Interviewer: What surface does this nanobody cover?

Designer: A patch of loops, strands and helices on an Actinomycetota PRC-barrel domain-containing protein, mixing hydrophobic and charged side chains. All structures and binding effects here are computed from a model's view of the interface, not measured.

Interviewer: The target sequence is: MWGRSASEVLSLPVRLHGIQLGRPVEALLDPASDRLLGFEIVCGDGARRFLPFAVARLGTDEIALDSALALIDERDVGYYRRRSRTLAEAGYEDPWIDDDGGVHEALSAA

The starting binder is: QVQLVESGGGLVQAGGSLRLSCAASGSISSSAIIGWYRQAPGKQRELVAAILPLDYIKYADSVKGRFTLSRDNAKNTVYLQMNSLKPEDTAVYYCNVLYRTAYWGQGTQVTVSS

Here is the predicted structure of the unmutated complex.
């Protein structure tokens, strides 16, 4: 399974049943495994929320979810910030995200 | 594939306690959402409690302060401690694991008599 460029993924709108809720501002990683936990997103009301990868589908033109119930409200986003690594902090060169949440460096052209 | 087996349901008087267990067979992603839903006769299934990645725990308002969700990773098991039970807690309780795909247990009946 091929992955998607992280910069591409972070440029996609977040949509619930086709309605844009917001857009990602950060990818958050499990510090023990560097696997993708999900995204910190900024929503139309200006609030930041956490979108778990478990409920996110990476489409061609969107990050889709089927229910807002899994979103973690602004009051609790700090829980994840304190316990995760951001993708930026991880220091990957041109990272790619596979469809199972793995994070990889881009391969050099041979 | 993940298979989930619930246990611990039963009949209890109002004010009593029960502890539900959900044993998982198979590998569960550390990024999965694991939780309990319940469904009473004639009603829609509703969330009771869930553990999100990094052990963030979310509860339905109707159970906050009375129910406690926990897990034992060594046994691959999730527990729902239910205290101060009320007749309105009567339902079939289902264990659920969600990581891209949802897996459900068979359910365990909880009946709270007044």
């Amino acid at each position: 399974m091929w992955g998607r460029s992280a910069s591409e993924v972070l440029s996609l709108p977040v949509r619930l049943h086709g309605i844009q809720l917001g857009r990602p501002v950060e990818a958050l990683l499990d510090p023990a495994s560097d696997r993708l936990l999900g995204f910190e997103i900024v929503c139309g009301d200006g609030a930041r929320r956490f979108l778990p990868f478990a409920v996110a589908r990476l489409g061609t033109d969107e990050i889709a979810l089927d229910s807002a119930l899994a979103l973690i409200d602004e009051r609790d986003v700090g829980y994840y910030r304190r316990r995760s690594r951001t993708l930026a902090e991880a220091g990957y060169e041109d990272p790619w995200i596979d469809d199972d949440g793995g994070v990889h460096e881009a391969l050099s052209a041979a | 594939q993940v298979q989930l087996v619930e246990s611990g349901g039963g009949l209890v008087q109002a004010g009593g306690s029960l502890r539900l267990s959900c044993a998982a067979s198979g590998s569960i992603s550390s990024s999965a959402i694991i939780g309990w839903y319940r469904q009473a006769p004639g009603k829609q299934r509703e969330l009771v409690a869930a553990i999100l990645p990094l052990d963030y725990i979310k509860y339905a308002d109707s159970v906050k302060g009375r129910f406690t969700l926990s897990r034992d990773n060594a046994k691959n098991t999730v527990y729902l401690q239910m205290n101060s039970l009320k007749p309105e807690d009567t339902a079939v309780y289902y264990c659920n694991v969600l990581y891209r795909t949802a897996y459900w247990g068979q359910g365990t009946q909880v009946t709270v008599s007044s």

Numbering is sequential along each chain, not by an antibody scheme. Each step modifies the reference, the best design so far. What does R100K+T101R+A102E do in CDR3?

Designer: Binder R100 touches target F53 and bonds to A54 backbone to backbone; the other two lack steady contacts. Predicted affinity rises, making this the reference. In a shifted pose, K100 adds hydrogen bonds along the target loop, R101 forms a salt bridge with target D66, and E102 bonds to D66 and S67. The wider polar network probably helps.

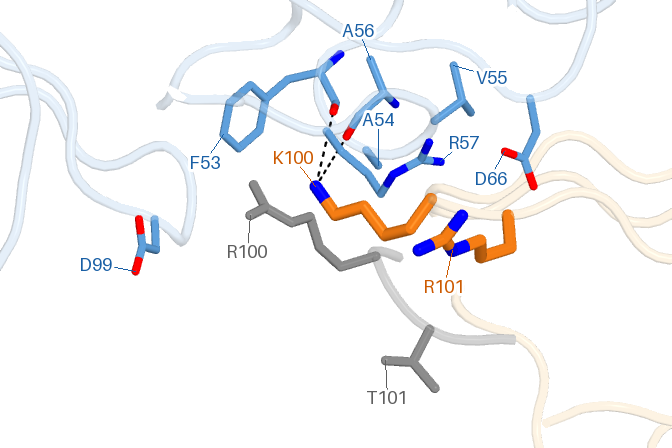
R100K+T101R near target F53, A54, R57 and D66, with old side chains gray, new ones orange and target residues blue. Each close-up shows one of several predicted models, with close polar atoms joined by dashes; the description keeps to bonds found in a majority of the models.

Interviewer: What about L54Y+Y99W?

Designer: Binder L54 lies against target L37, Y80 and R83, and Y99 against A54. The variant ranks far lower. Both larger rings keep those partners, but binder R101 loses its bridge to D66, so added bulk may disturb the fit.

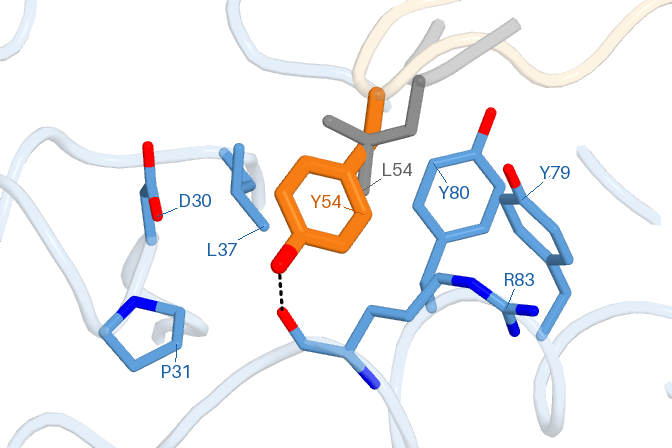
L54Y beside target L37, Y79, Y80 and R83.

Interviewer: And S31V+K58Y+R101G?

Designer: Binder S31 grazes target A54 and V55, while K58 and R101 form salt bridges with D76 and D66. Predicted affinity falls sharply. The pose moves and V31 reaches target R35, but neither Y58 nor G101 holds a contact. Losing both bridges is a likely cost.

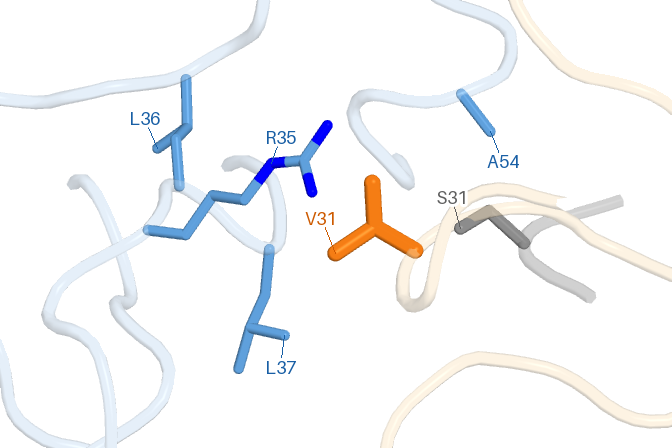
S31V near target R35, L36 and A54.

Interviewer: How does I33P+L52K+E102V fare?

Designer: Binder I33 touches target V55, L52 touches I72, and E102 bonds to D66 and S67. The set is predicted to destabilize the complex. Those partners remain, but the S67 hydrogen bond and binder R101's salt bridge go. A charge beside hydrophobic I72 may also hurt.

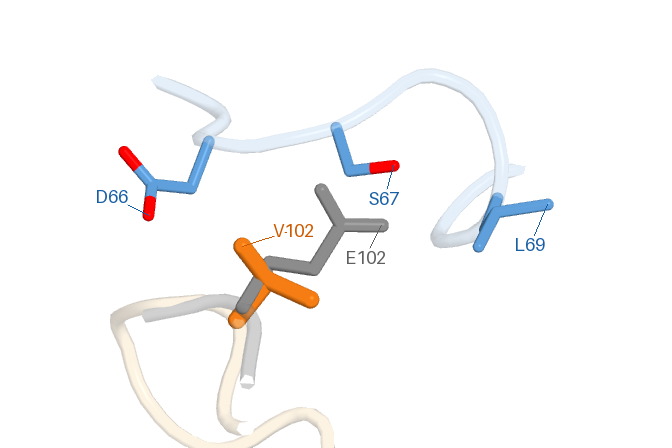
E102V with target D66, S67 and L69.

Interviewer: What happens with L52V+Y56K+L98E?

Designer: Binder L52 meets target I72; Y56 meets D76, Y79 and Y80; L98 meets V55, L69 and A70. Predicted affinity is much lower. V52 keeps I72 and K56 pairs with D76, but E98 retains only V55. A carboxylate probably suits that hydrophobic patch poorly.

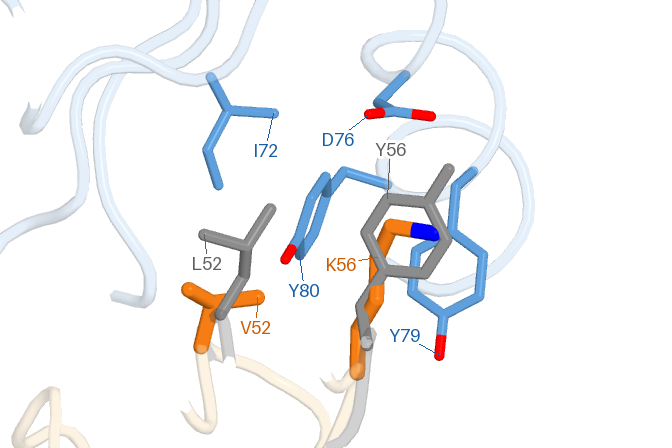
L52V+Y56K facing target I72, D76, Y79 and Y80.

Interviewer: And with D55Y+Y99G+R101Y?

Designer: Binder D55 skims target Y79, Y99 rests on A54, and R101 pairs with D66. This ranks lower. Y55 and G99 make only marginal contact, and Y101 lies against target R57 without the salt bridge, which may explain part of the drop.

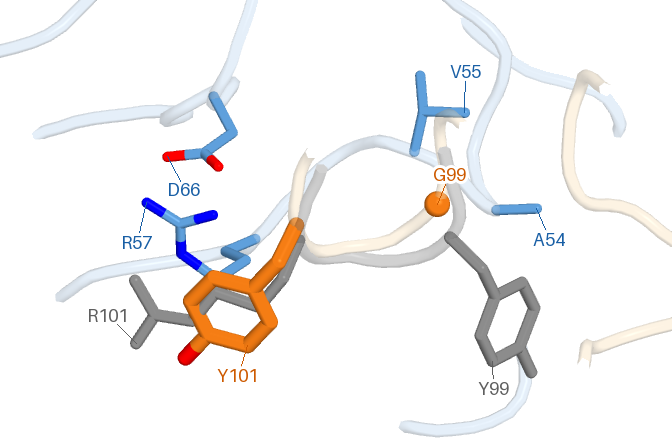
Y99G+R101Y near target A54, V55, R57 and D66.

Interviewer: What does L52F+D55P do?

Designer: Binder L52 contacts target I72, and D55 hardly reaches Y79. The pair is predicted to be very damaging. F52 spreads over target P52, A70 and I72 and P55's backbone bonds to Y79, but the pose shifts and binder K58 loses its bridge to D76. Either substitution could be reshaping CDR2.

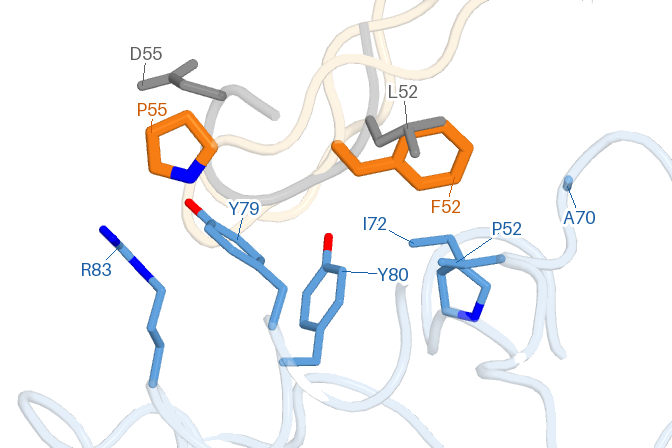
L52F+D55P among target P52, A70, I72 and Y79.

Interviewer: How about D55E+Y56R?

Designer: Binder D55 is peripheral, while Y56 hydrogen-bonds to target D76 and leans on Y79 and Y80. The pair is predicted to be tolerated, ranking about level, so the reference stays. E55 remains peripheral; R56 keeps Y79 and forms a salt bridge with D76, perhaps offsetting the lost ring.

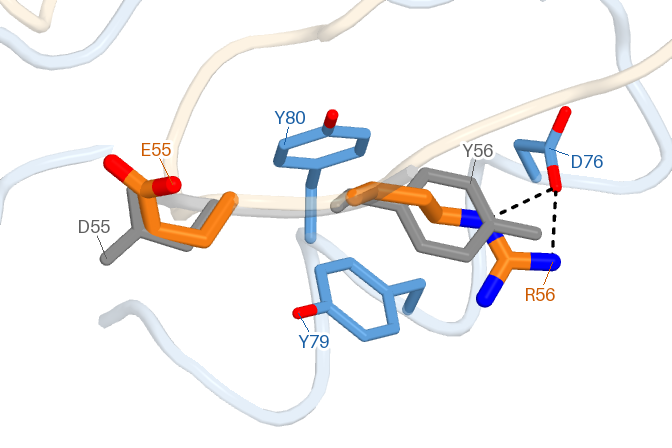
D55E+Y56R beside target D76, Y79 and Y80.

Interviewer: And K58Q+L98P+Y99F?

Designer: Binder K58 pairs with target D76, L98 covers V55, L69 and A70, and Y99 touches A54. It ranks far lower. The model cannot place this binder reliably, so contacts offer no explanation, though proline might distort CDR3.

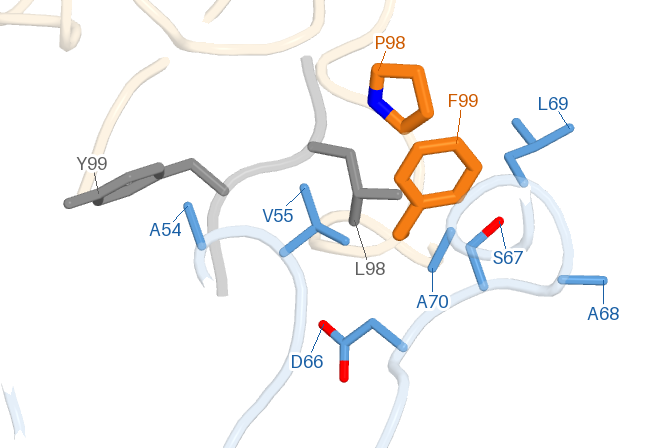
L98P+Y99F laid onto the earlier design's pose, near target A54, V55, L69 and A70.

Interviewer: What comes of Y56D+Y99R?

Designer: Binder Y56 bonds to target D76, and Y99 sits against A54. Predicted affinity falls. D56 still reaches target Y79 and Y80 but puts a negative charge beside D76, suggesting repulsion. R99 makes little contact.

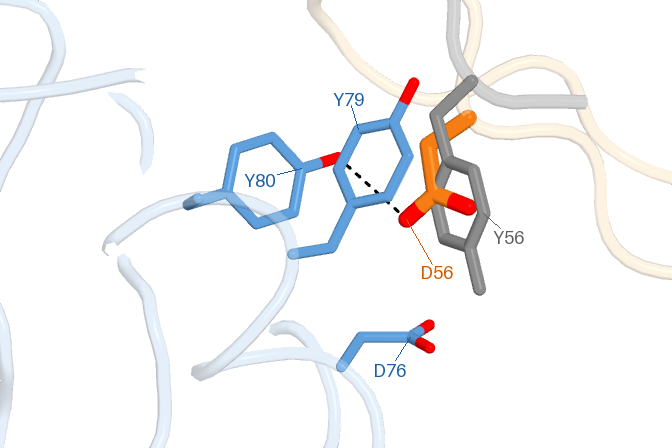
Y56D next to target D76, Y79 and Y80.

Interviewer: What about L52E+L54P?

Designer: These leucines cover target I72 and the L37, Y80, R83 cluster, respectively. The change is predicted to destabilize the complex greatly. No trustworthy arrangement emerges, so blaming lost hydrophobic contact is only an inference.

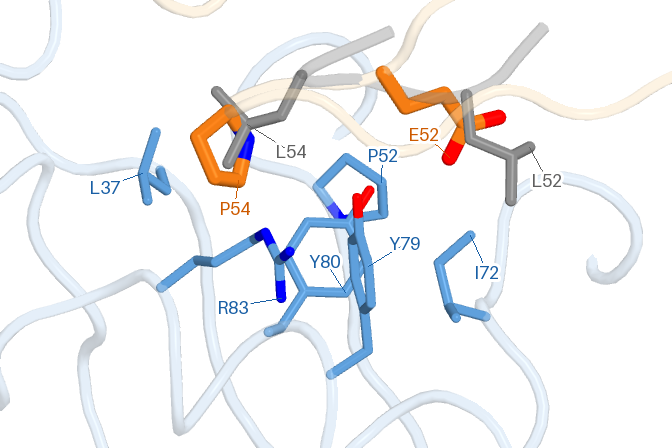
L52E+L54P with target L37, I72, Y80 and R83.

Interviewer: How does L54F+Y99F+R101Y compare?

Designer: Binder L54 occupies that cluster, Y99 touches target A54, and R101 pairs with D66. Predicted affinity is lower. F54 trades target Y80 for D30, F99 keeps A54, and Y101 gives up the salt bridge. Both the altered fit and the lost charge could contribute.

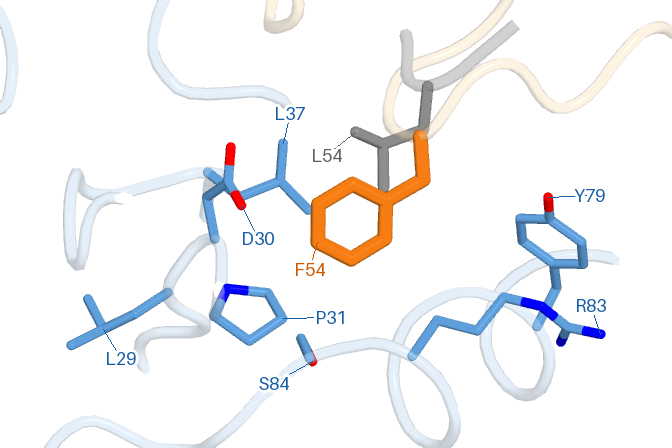
L54F among target D30, L37, Y79 and R83.

Interviewer: And P53Y+Y56K+K100M?

Designer: Binder P53 rests on target P52, Y56 on D76, Y79 and Y80, and K100 bonds to the backbone of F53 and A56. Predicted affinity falls steeply. Y53 reaches target F50 and K56 pairs with D76, but M100 cannot make lysine's side-chain bonds. Binder L52 and L54 lose I72 and L37, possibly displaced by the new ring.

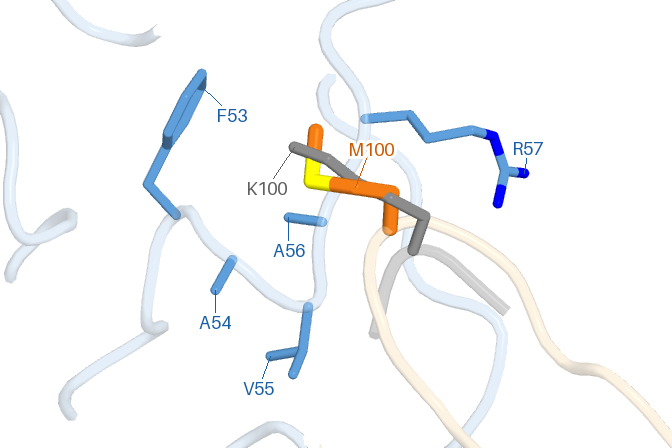
K100M along target F53, A54, A56 and R57.

Interviewer: What does K58R+Y99A do?

Designer: Binder K58 pairs with target D76, and Y99 touches A54. This step is predicted to be advantageous and becomes the reference. R58 keeps the bridge and lies against target R75 despite their like charges, while A99 scarcely makes contact and binder K100 loses its hold on A54. Arginine's broad, flat tip may help, but the contacts don't clearly explain the gain.

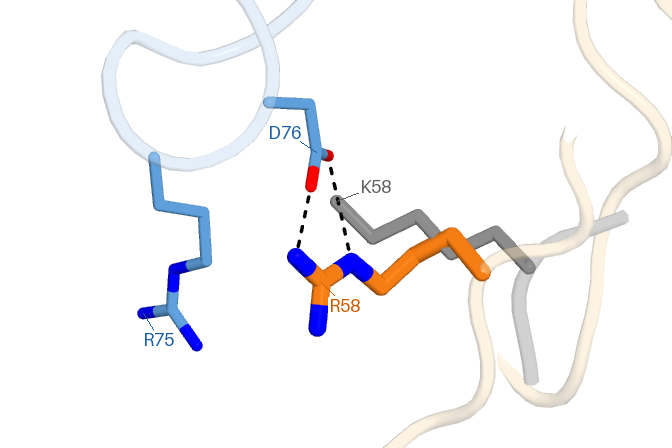
K58R beside target R75 and D76.

Interviewer: How about L52R+K100F+R101I?

Designer: Binder L52 touches target I72, K100 bonds to A56 and R57, and R101 now only brushes D66. The result ranks far lower. R52 gains a bridge to target D76, but F100 drops the A56 and R57 hydrogen bonds, I101 has no steady partner, and binder I33 leaves V55. Those losses plausibly outweigh the bridge.

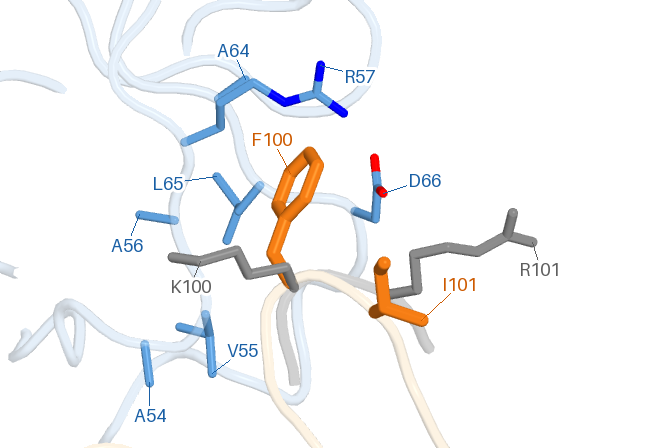
K100F+R101I near target A54, A56, R57 and D66.

Interviewer: And P53W+E102D?

Designer: Binder P53 sits on target P52 with a backbone bond to Y80, and E102 bonds to D66 and S67. The pair is predicted to be severely damaging. Its placement is too uncertain to interpret, although tryptophan may be too large here.

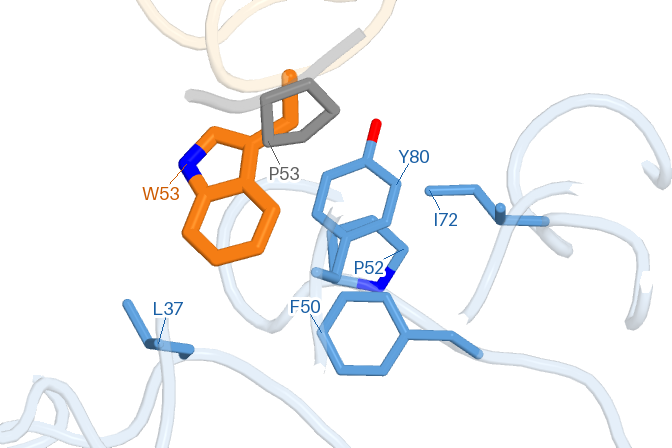
P53W with target F50, P52, I72 and Y80.

Interviewer: What happens with S31Q+P53V+R101K?

Designer: Binder S31 and R101 make glancing contacts, while P53 meets target P52 and Y80. Predicted affinity falls. Q31 gains target A54, V53 keeps both partners, and K101 stays marginal. The contacts don't explain this; proline's rigidity may matter.

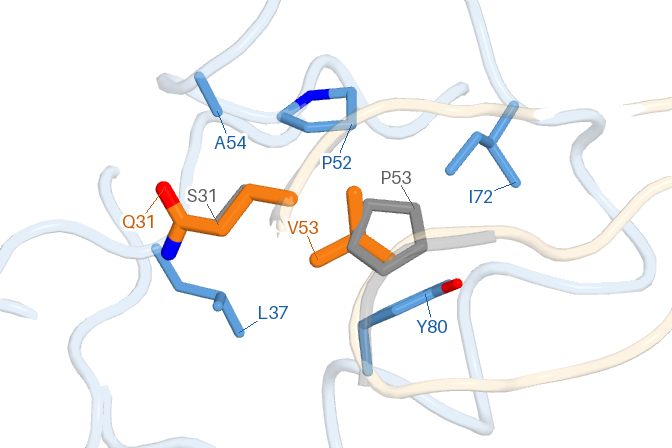
S31Q+P53V near target P52, A54 and Y80.

Interviewer: What about A32Y+L52F+Y56L?

Designer: Binder A32 has no steady partner, L52 touches target I72, and Y56 meets D76 and Y79. The set is predicted to stabilize the complex and is carried forward. Y32 reaches target A54, F52 spans L69 and I72, and L56 contacts D76, Y79 and Y80 without the hydrogen bond. Binder I33 and L47 also gain L69 as Y37 leaves it. Broader hydrophobic coverage probably helps, and L52F's opposite result alongside D55P suggests its companions matter.

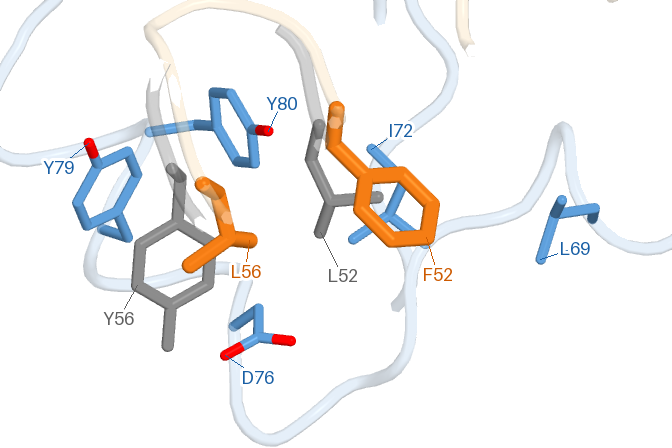
L52F+Y56L facing target L69, I72, D76, Y79 and Y80.

Interviewer: Which design is best overall?

Designer: This one, combining R100K+T101R+A102E, K58R+Y99A and A32Y+L52F+Y56L. It ranks far higher than the start, with a confidently predicted interface.

Its sequence is: QVQLVESGGGLVQAGGSLRLSCAASGSISSSYIIGWYRQAPGKQRELVAAIFPLDLIRYADSVKGRFTLSRDNAKNTVYLQMNSLKPEDTAVYYCNVLAKREYWGQGTQVTVSS

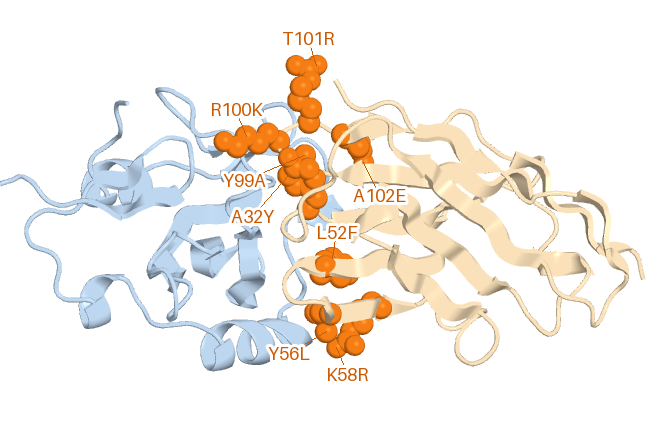
The whole final complex, target pale blue and binder pale orange, with side chains that differ from the start as orange spheres.

Interviewer: What does this target want from a binder?

Designer: The predictions favor a hydrophobic center with polar edges, though no substitution appears alone, so individual roles are inferred. Binder I33, L47, F52 and L98 cover target V55, L69, A70 and I72, and binder Y32 covers A54. In CDR2, compact proline suits position 53, against target P52, and leucines suit 54 and 56, around target Y79 and Y80.

At the edges, the predictions favor a positive residue at binder 58 for target D76, lysine at 100 along the target's A54 to R57 loop, and glutamate at 102, whose backbone bonds to target D66. Arginine is retained at 101, though its salt bridge does not persist, and 99 needs no ring.

They disfavor designs with large aromatics at binder 53 or 54, charges at 52 or 98, an acid at 56, hydrophobic replacements at 100, or new prolines in the binding loops.